# A nanobody on the helical face of a Bifidobacterium DNA-binding protein

The nanobody covered a largely helical surface of a DNA-binding protein from Bifidobacterium adolescentis: a strip of leucines and isoleucines ending in an acidic tip, with a more polar helix alongside. Nothing was measured at the bench; all structures and effects on binding came from computation.

Target sequence: MNLKARLRTAIAKRNALTVDQMAQLLSCPKQVVLNLVELGRLTPLSTNPLVFSQEEAQRGKKEYDRRQEALTEIIRLGEGLE

Starting nanobody: QVQLQESGGGLVQPGGSLRLSCAASGSDFIIKISGWYRQDPGKGRELVALITKGGRTKYAGSVKGRFTISRDNAKNTVYLEMSSLKPEDTAVYYCNAVVNIEGLGLGLFWGQGTQVTVSS

Structure prediction before any mutation:
Amino acid sequence: MNLKARLRTAIAKRNALTVDQMAQLLSCPKQVVLNLVELGRLTPLSTNPLVFSQEEAQRGKKEYDRRQEALTEIIRLGEGLE
Amino acid sequence: QVQLQESGGGLVQPGGSLRLSCAASGSDFIIKISGWYRQDPGKGRELVALITKGGRTKYAGSVKGRFTISRDNAKNTVYLEMSSLKPEDTAVYYCNAVVNIEGLGLGLFWGQGTQVTVSS
Repeated sequence: MNLKARLRTAIAKRNALTVDQMAQLLSCPKQVVLNLVELGRLTPLSTNPLVFSQEEAQRGKKEYDRRQEALTEIIRLGEGLE
Repeated sequence: QVQLQESGGGLVQPGGSLRLSCAASGSDFIIKISGWYRQDPGKGRELVALITKGGRTKYAGSVKGRFTISRDNAKNTVYLEMSSLKPEDTAVYYCNAVVNIEGLGLGLFWGQGTQVTVSS
């Protein structure tokens, strides 16, 4: 039995984010978080219950914010044409 | 969800023509804005052409008069017709689309890219 591995597992479980907490982090509806998992843009730590590690939550937030910025820019370009 | 598939890239001589296609698949979505972008290695993607749901278009200055973007709403497909191709047009071409997904709102999707090479 590896004590270090047991400790890392316990810490990861204690610090995991629920879907609701992930949605709060992204400032988006819960359904958007579920959609990101379906798209493979978020990788949960487990699926029953559905939770996310702190590391994945931060990686996912960075990518989500970047995509939202790109989306906003493209919409602005399109509105400039209409 | 929504997937974009590019096709039509390849090798062509200067002065030649190519037609790129970007087919969107999925359920319960409407394309609001779509565009073609291109990328040289190590650089960001630059806008080549953009088309709105209403059919308004925008082109990069370097391609104006040579490239035409269009869309077929029945097929959920966006096209880039490229003519008078130059070596400088060599790049990986990506399509994207801002879509409204019923029940979820707006999303941005990208294709995988298709290589266009213009060489003697």

Residues are numbered sequentially along each chain, without an antibody scheme. Nanobody I33, V98 and L108 lay on the hydrophobic strip around target L71 and I74, while CDR2 covered the stretch from target L77 to E82. Each candidate was made by mutating the running best, initially this starting nanobody.

## The hydrophobic strip

The first candidate combined T52S, L106T and L108F. T52 had rested on target G78 and L81 and hydrogen-bonded to E82, L106 had grazed L71 and I75, and L108 had covered A70, L71 and I74. Relative to the running best, the combination was predicted to be highly detrimental to binding. The variant could not be placed reliably, so its contacts offered no explanation.

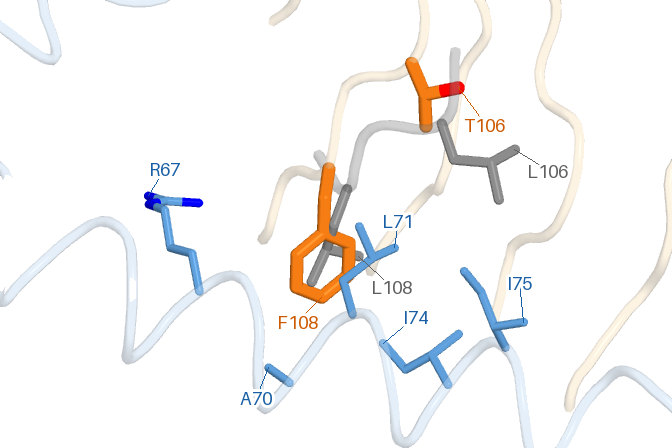
L108F and L106T near target R67, A70, L71, I74 and I75, with old side chains gray, new ones orange and target residues blue. Throughout, dashed lines are the polar contacts of just the one model drawn; the text counts only contacts that most of the models share.

Next came I33T, L50I and L108Y, at positions touching target I74 and I75, L77, and the A70/L71/I74 patch, respectively. This variant was predicted to bind far more weakly than the running best. Its position was uncertain, but a polar threonine and a bulky tyrosine may have suited the aliphatic strip poorly.

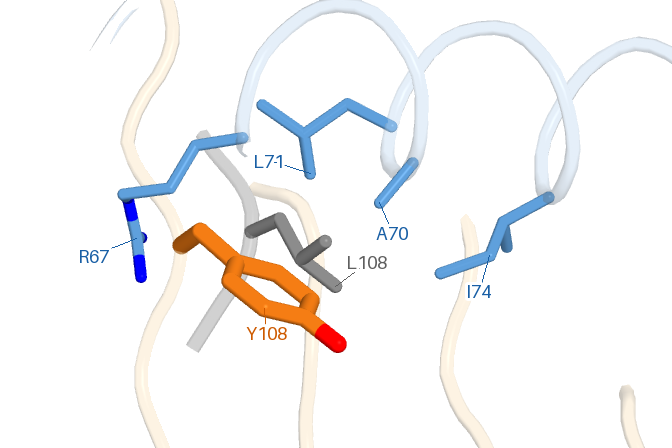
L108Y near target R67, A70, L71 and I74.

L106I, G107S and L108N changed consecutive CDR3 residues around target L71, of which L108 had made the firmest contact. The predicted grip loosened. No dependable arrangement emerged, although an amide would plausibly cover a greasy patch less well than leucine.

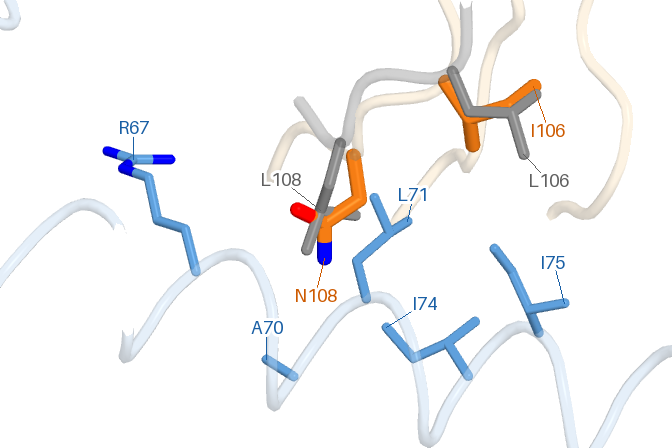
L108N and L106I near target R67, A70, L71, I74 and I75.

## The edges of the interface

L104R replaced a leucine lying against target Q31. Swapped into the running best, it left predicted binding about the same. The arginine hydrogen-bonded to target N35 and formed a salt bridge with E38. Such exposed polar pairs may only repay the cost of shedding water, and the mutation was not kept.

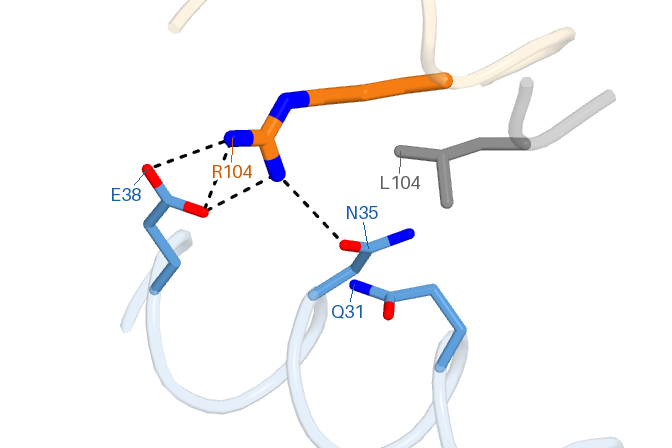
L104R with target Q31, N35 and E38.

L50T, G54L and L106F altered the residue on target L77, a glycine skimming E82, and the leucine near L71 and I75. Together they were likely to be very harmful to binding, by prediction. No trustworthy complex was obtained, and the loss could not be assigned to one mutation.

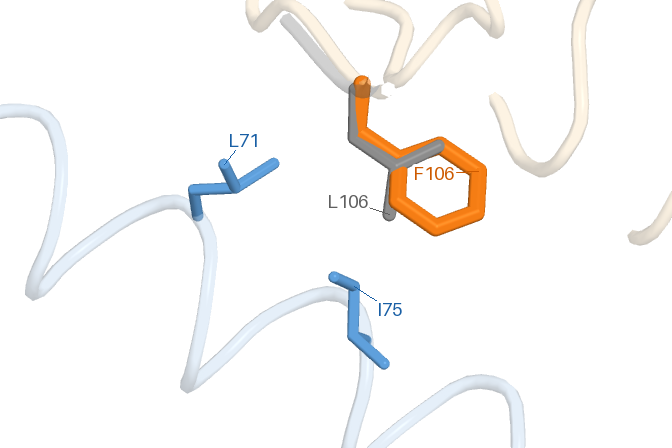
L106F near target L71 and I75, with the variant laid onto the earlier design's pose.

G54R changed only the glycine skimming target E82. The variant was predicted to bind more tightly than the running best. The arginine lay against E82 and formed a salt bridge with it, probably supplying both surface and complementary charge where glycine had offered neither. G54R was carried forward.

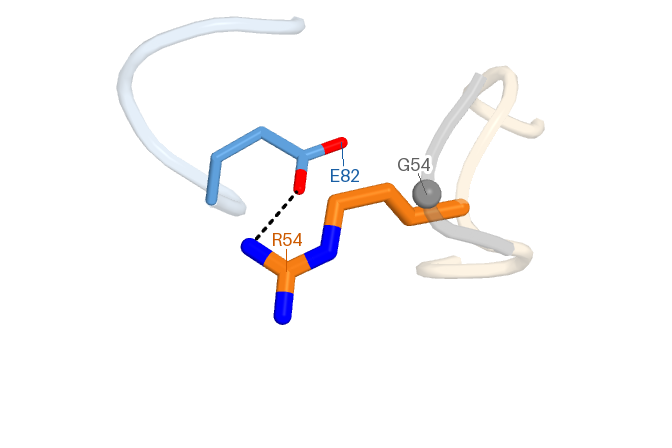
G54R with target E82.

In this new running best, several modelled contacts had shifted. Nanobody L104 now met target N35, L106 sat more firmly on L71 and I75, and the backbone of L108 hydrogen-bonded to R67.

K58F replaced a lysine resting on target L81. The predicted grip neither tightened nor loosened appreciably. Phenylalanine kept that contact, and nanobody L108 gained packing against target R67. The lysine's hydrocarbon stem probably covered L81 well enough already, and K58 stayed.

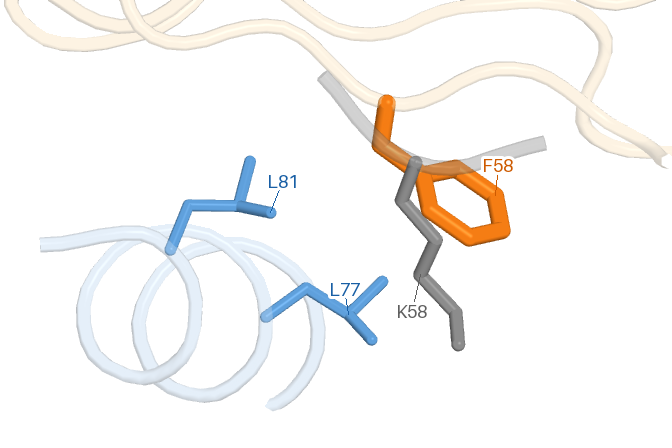
K58F with target L77 and L81.

## Around target L81 and L71

R56F, K58V and L104N were tried together. R56 and K58 had both touched target L81, with R56 also hydrogen-bonding to its backbone, while L104 had met N35. Introduced into the running best, the set severely impaired predicted binding. The complex was too uncertain to interpret, though phenylalanine could not have supplied arginine's side-chain hydrogen bond.

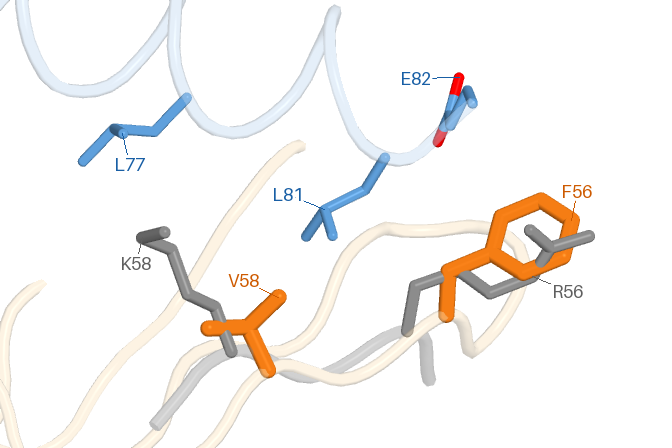
R56F and K58V near target L77, L81 and E82.

Another candidate joined K58V, beside target L81, with V98L and L106F, where the old residues had touched L71 and I74, and L71 and I75. It was expected to be strongly detrimental to binding. No convincing placement was found; enlarging neighboring side chains over L71 may have crowded the interface.

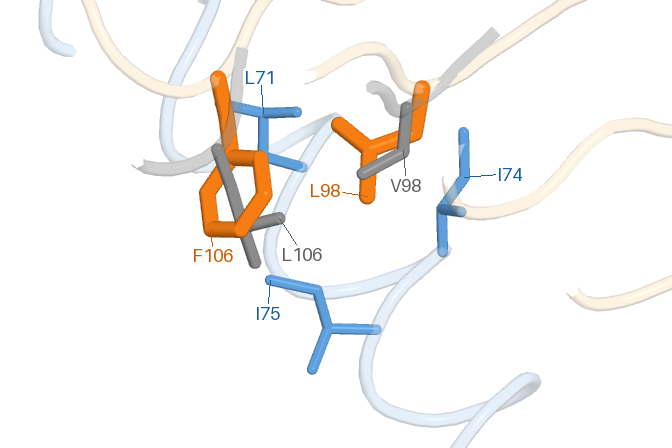
V98L and L106F near target L71, I74 and I75.

R56E, K58G and L106K replaced both basic residues on target L81 and the leucine on L71 and I75. Predicted binding was much weaker than for the running best. The geometry remained unresolved, but an acid near target E82, a missing side chain over L81 and a charge on the hydrophobic strip were all plausible liabilities.

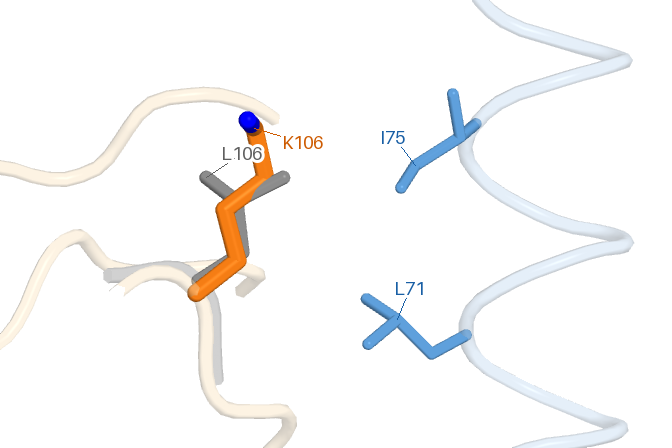
L106K near target L71 and I75.

L104V, L106G and F109V shrank residues that had touched target N35, rested on L71 and I75, and brushed R41, respectively. The modelled grip slackened. V104 still reached N35, but neither G106 nor V109 held a lasting contact, suggesting that lost hydrophobic coverage contributed.

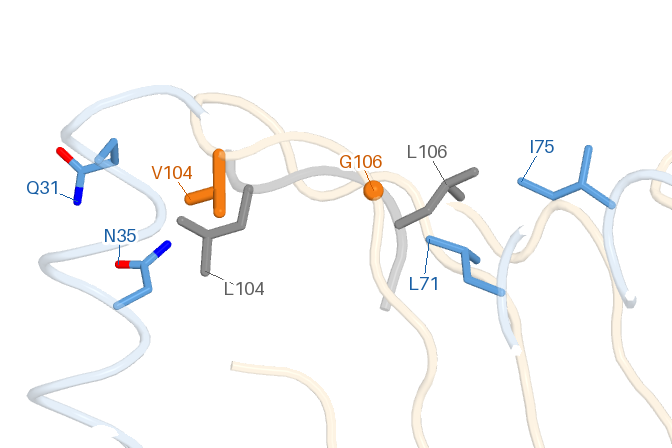
L104V and L106G with target Q31, N35, L71 and I75.

T52P, T57D and L108I changed the threonine hydrogen-bonded to target E82, another just reaching L81, and the leucine on A70, L71 and I74. Placed in the running best, they sharply reduced predicted binding. No reliable pose showed why, although proline lacks threonine's hydroxyl and aspartate might have been repelled by the acidic tip.

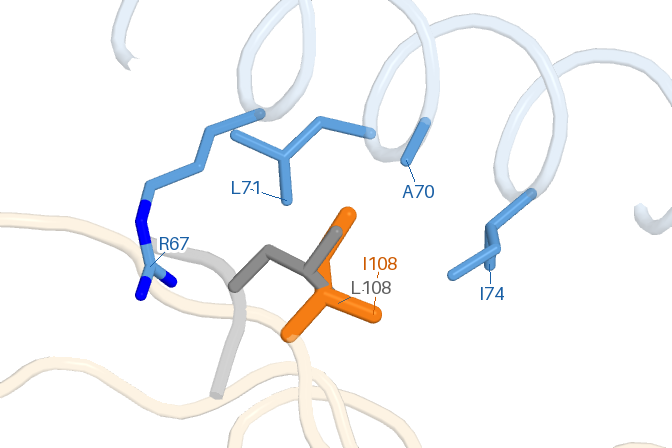
L108I near target R67, A70, L71 and I74.

## CDR3 between the helices

L104F alone enlarged the residue lying on target N35. It was predicted to be roughly neutral for binding. The ring spread across target V32, N35 and L36, yet the broader contact brought no clear gain, for reasons the structure did not reveal. The running best was unchanged.

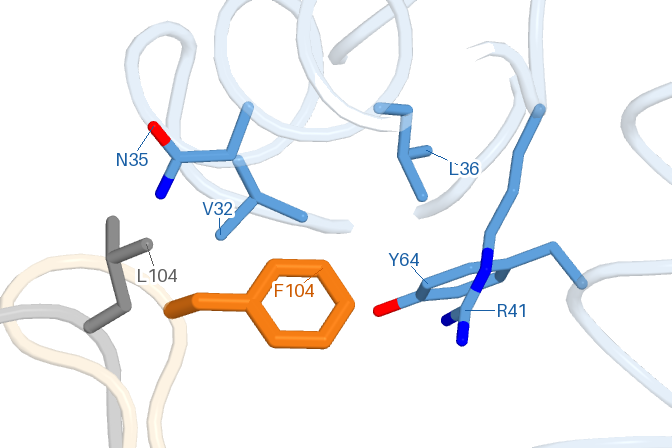
L104F with target V32, N35, L36, R41 and Y64.

N96T, L106I and L108N altered a residue grazing target I74 and the leucines flanking L71. This variant was predicted to bind more weakly than the running best. T96 and nanobody Y37 now met target I74, L104 reached L39, and N108 made backbone hydrogen bonds to R41 and R67. However, I106 lost I75, N108 lost A70 and I74, and T52 left G78. The new contacts apparently did not make up for that packing.

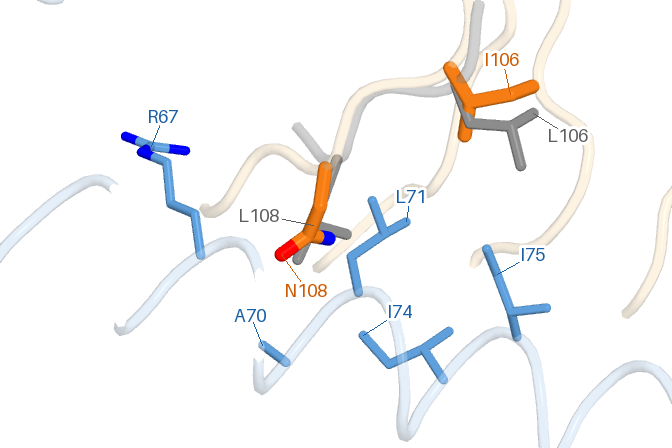
N108 and I106, from L108N and L106I, with target R67, A70, L71, I74 and I75.

R56W, L104F and F109G changed the residues at target L81, N35 and the fringe of R41. The computed grip loosened greatly, and the variant could not be positioned with confidence. Since L104F alone had been neutral, the other mutations, or the combination, were probably responsible.

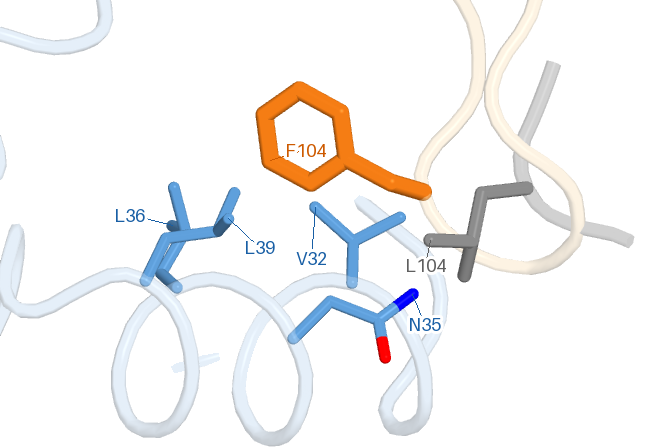
L104F near target V32, N35, L36 and L39.

R56K, L104F and G107Q replaced the arginine on target L81, the leucine on N35 and a glycine in slight contact with L71. Swapped into the running best, they greatly boosted predicted binding. K56 still touched L81, without the backbone hydrogen bond. F104 lay across target N35, E38 and L39, while Q107 leaned on L39 and hydrogen-bonded to R41. Nanobody L108 gained packing on target R67 but lost its hydrogen bond there. A fuller hold on the polar helix was a plausible explanation, though no single mutation could be credited. All three were carried forward.

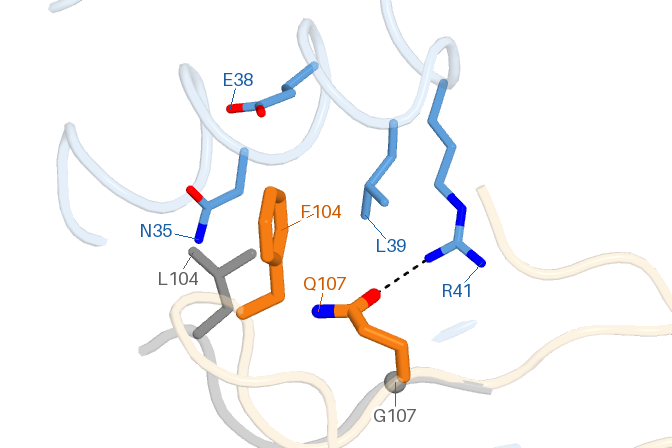
L104F and G107Q with target N35, E38, L39 and R41.

## What the target asks of a binder

The best design overall carried G54R, R56K, L104F and G107Q. It was predicted to bind far better than the start, with moderate confidence in its interface.

Final nanobody: QVQLQESGGGLVQPGGSLRLSCAASGSDFIIKISGWYRQDPGKGRELVALITKRGKTKYAGSVKGRFTISRDNAKNTVYLEMSSLKPEDTAVYYCNAVVNIEGFGLQLFWGQGTQVTVSS

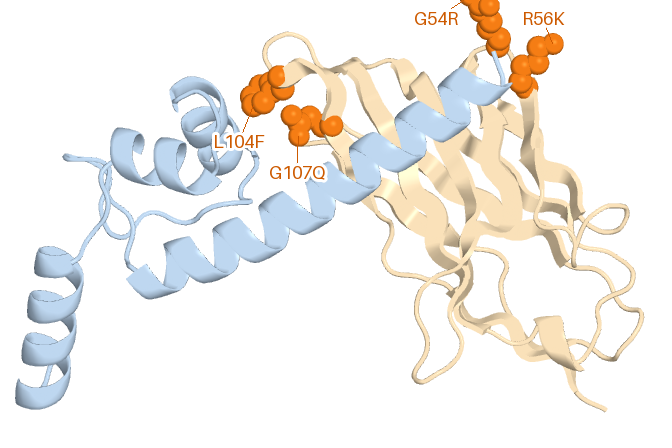
The whole final complex, with the target pale blue, the nanobody pale orange and the side chains that differ from the start as orange spheres.

The predictions favored aliphatic side chains along the target's hydrophobic strip: nanobody I33, V98 and L108 around L71 and I74, and L50 on L77. At the tip, they favored T52 for hydrogen bonding and R54 for a salt bridge with target E82, the only gain isolated to one mutation. Long side chains at nanobody positions 56 and 58 covered target L81, with lysine or phenylalanine serving equally at 58.

Near target N35, L39 and R41, the predictions favored F104 and Q107 in company with K56; arginine or phenylalanine at 104 alone added no clear benefit. They argued against putting polar residues on the strip or acids near E82, and against replacing nanobody L106 or L108. Every candidate that changed either leucine fared worse, although these cautions all rest on mutations made in combination.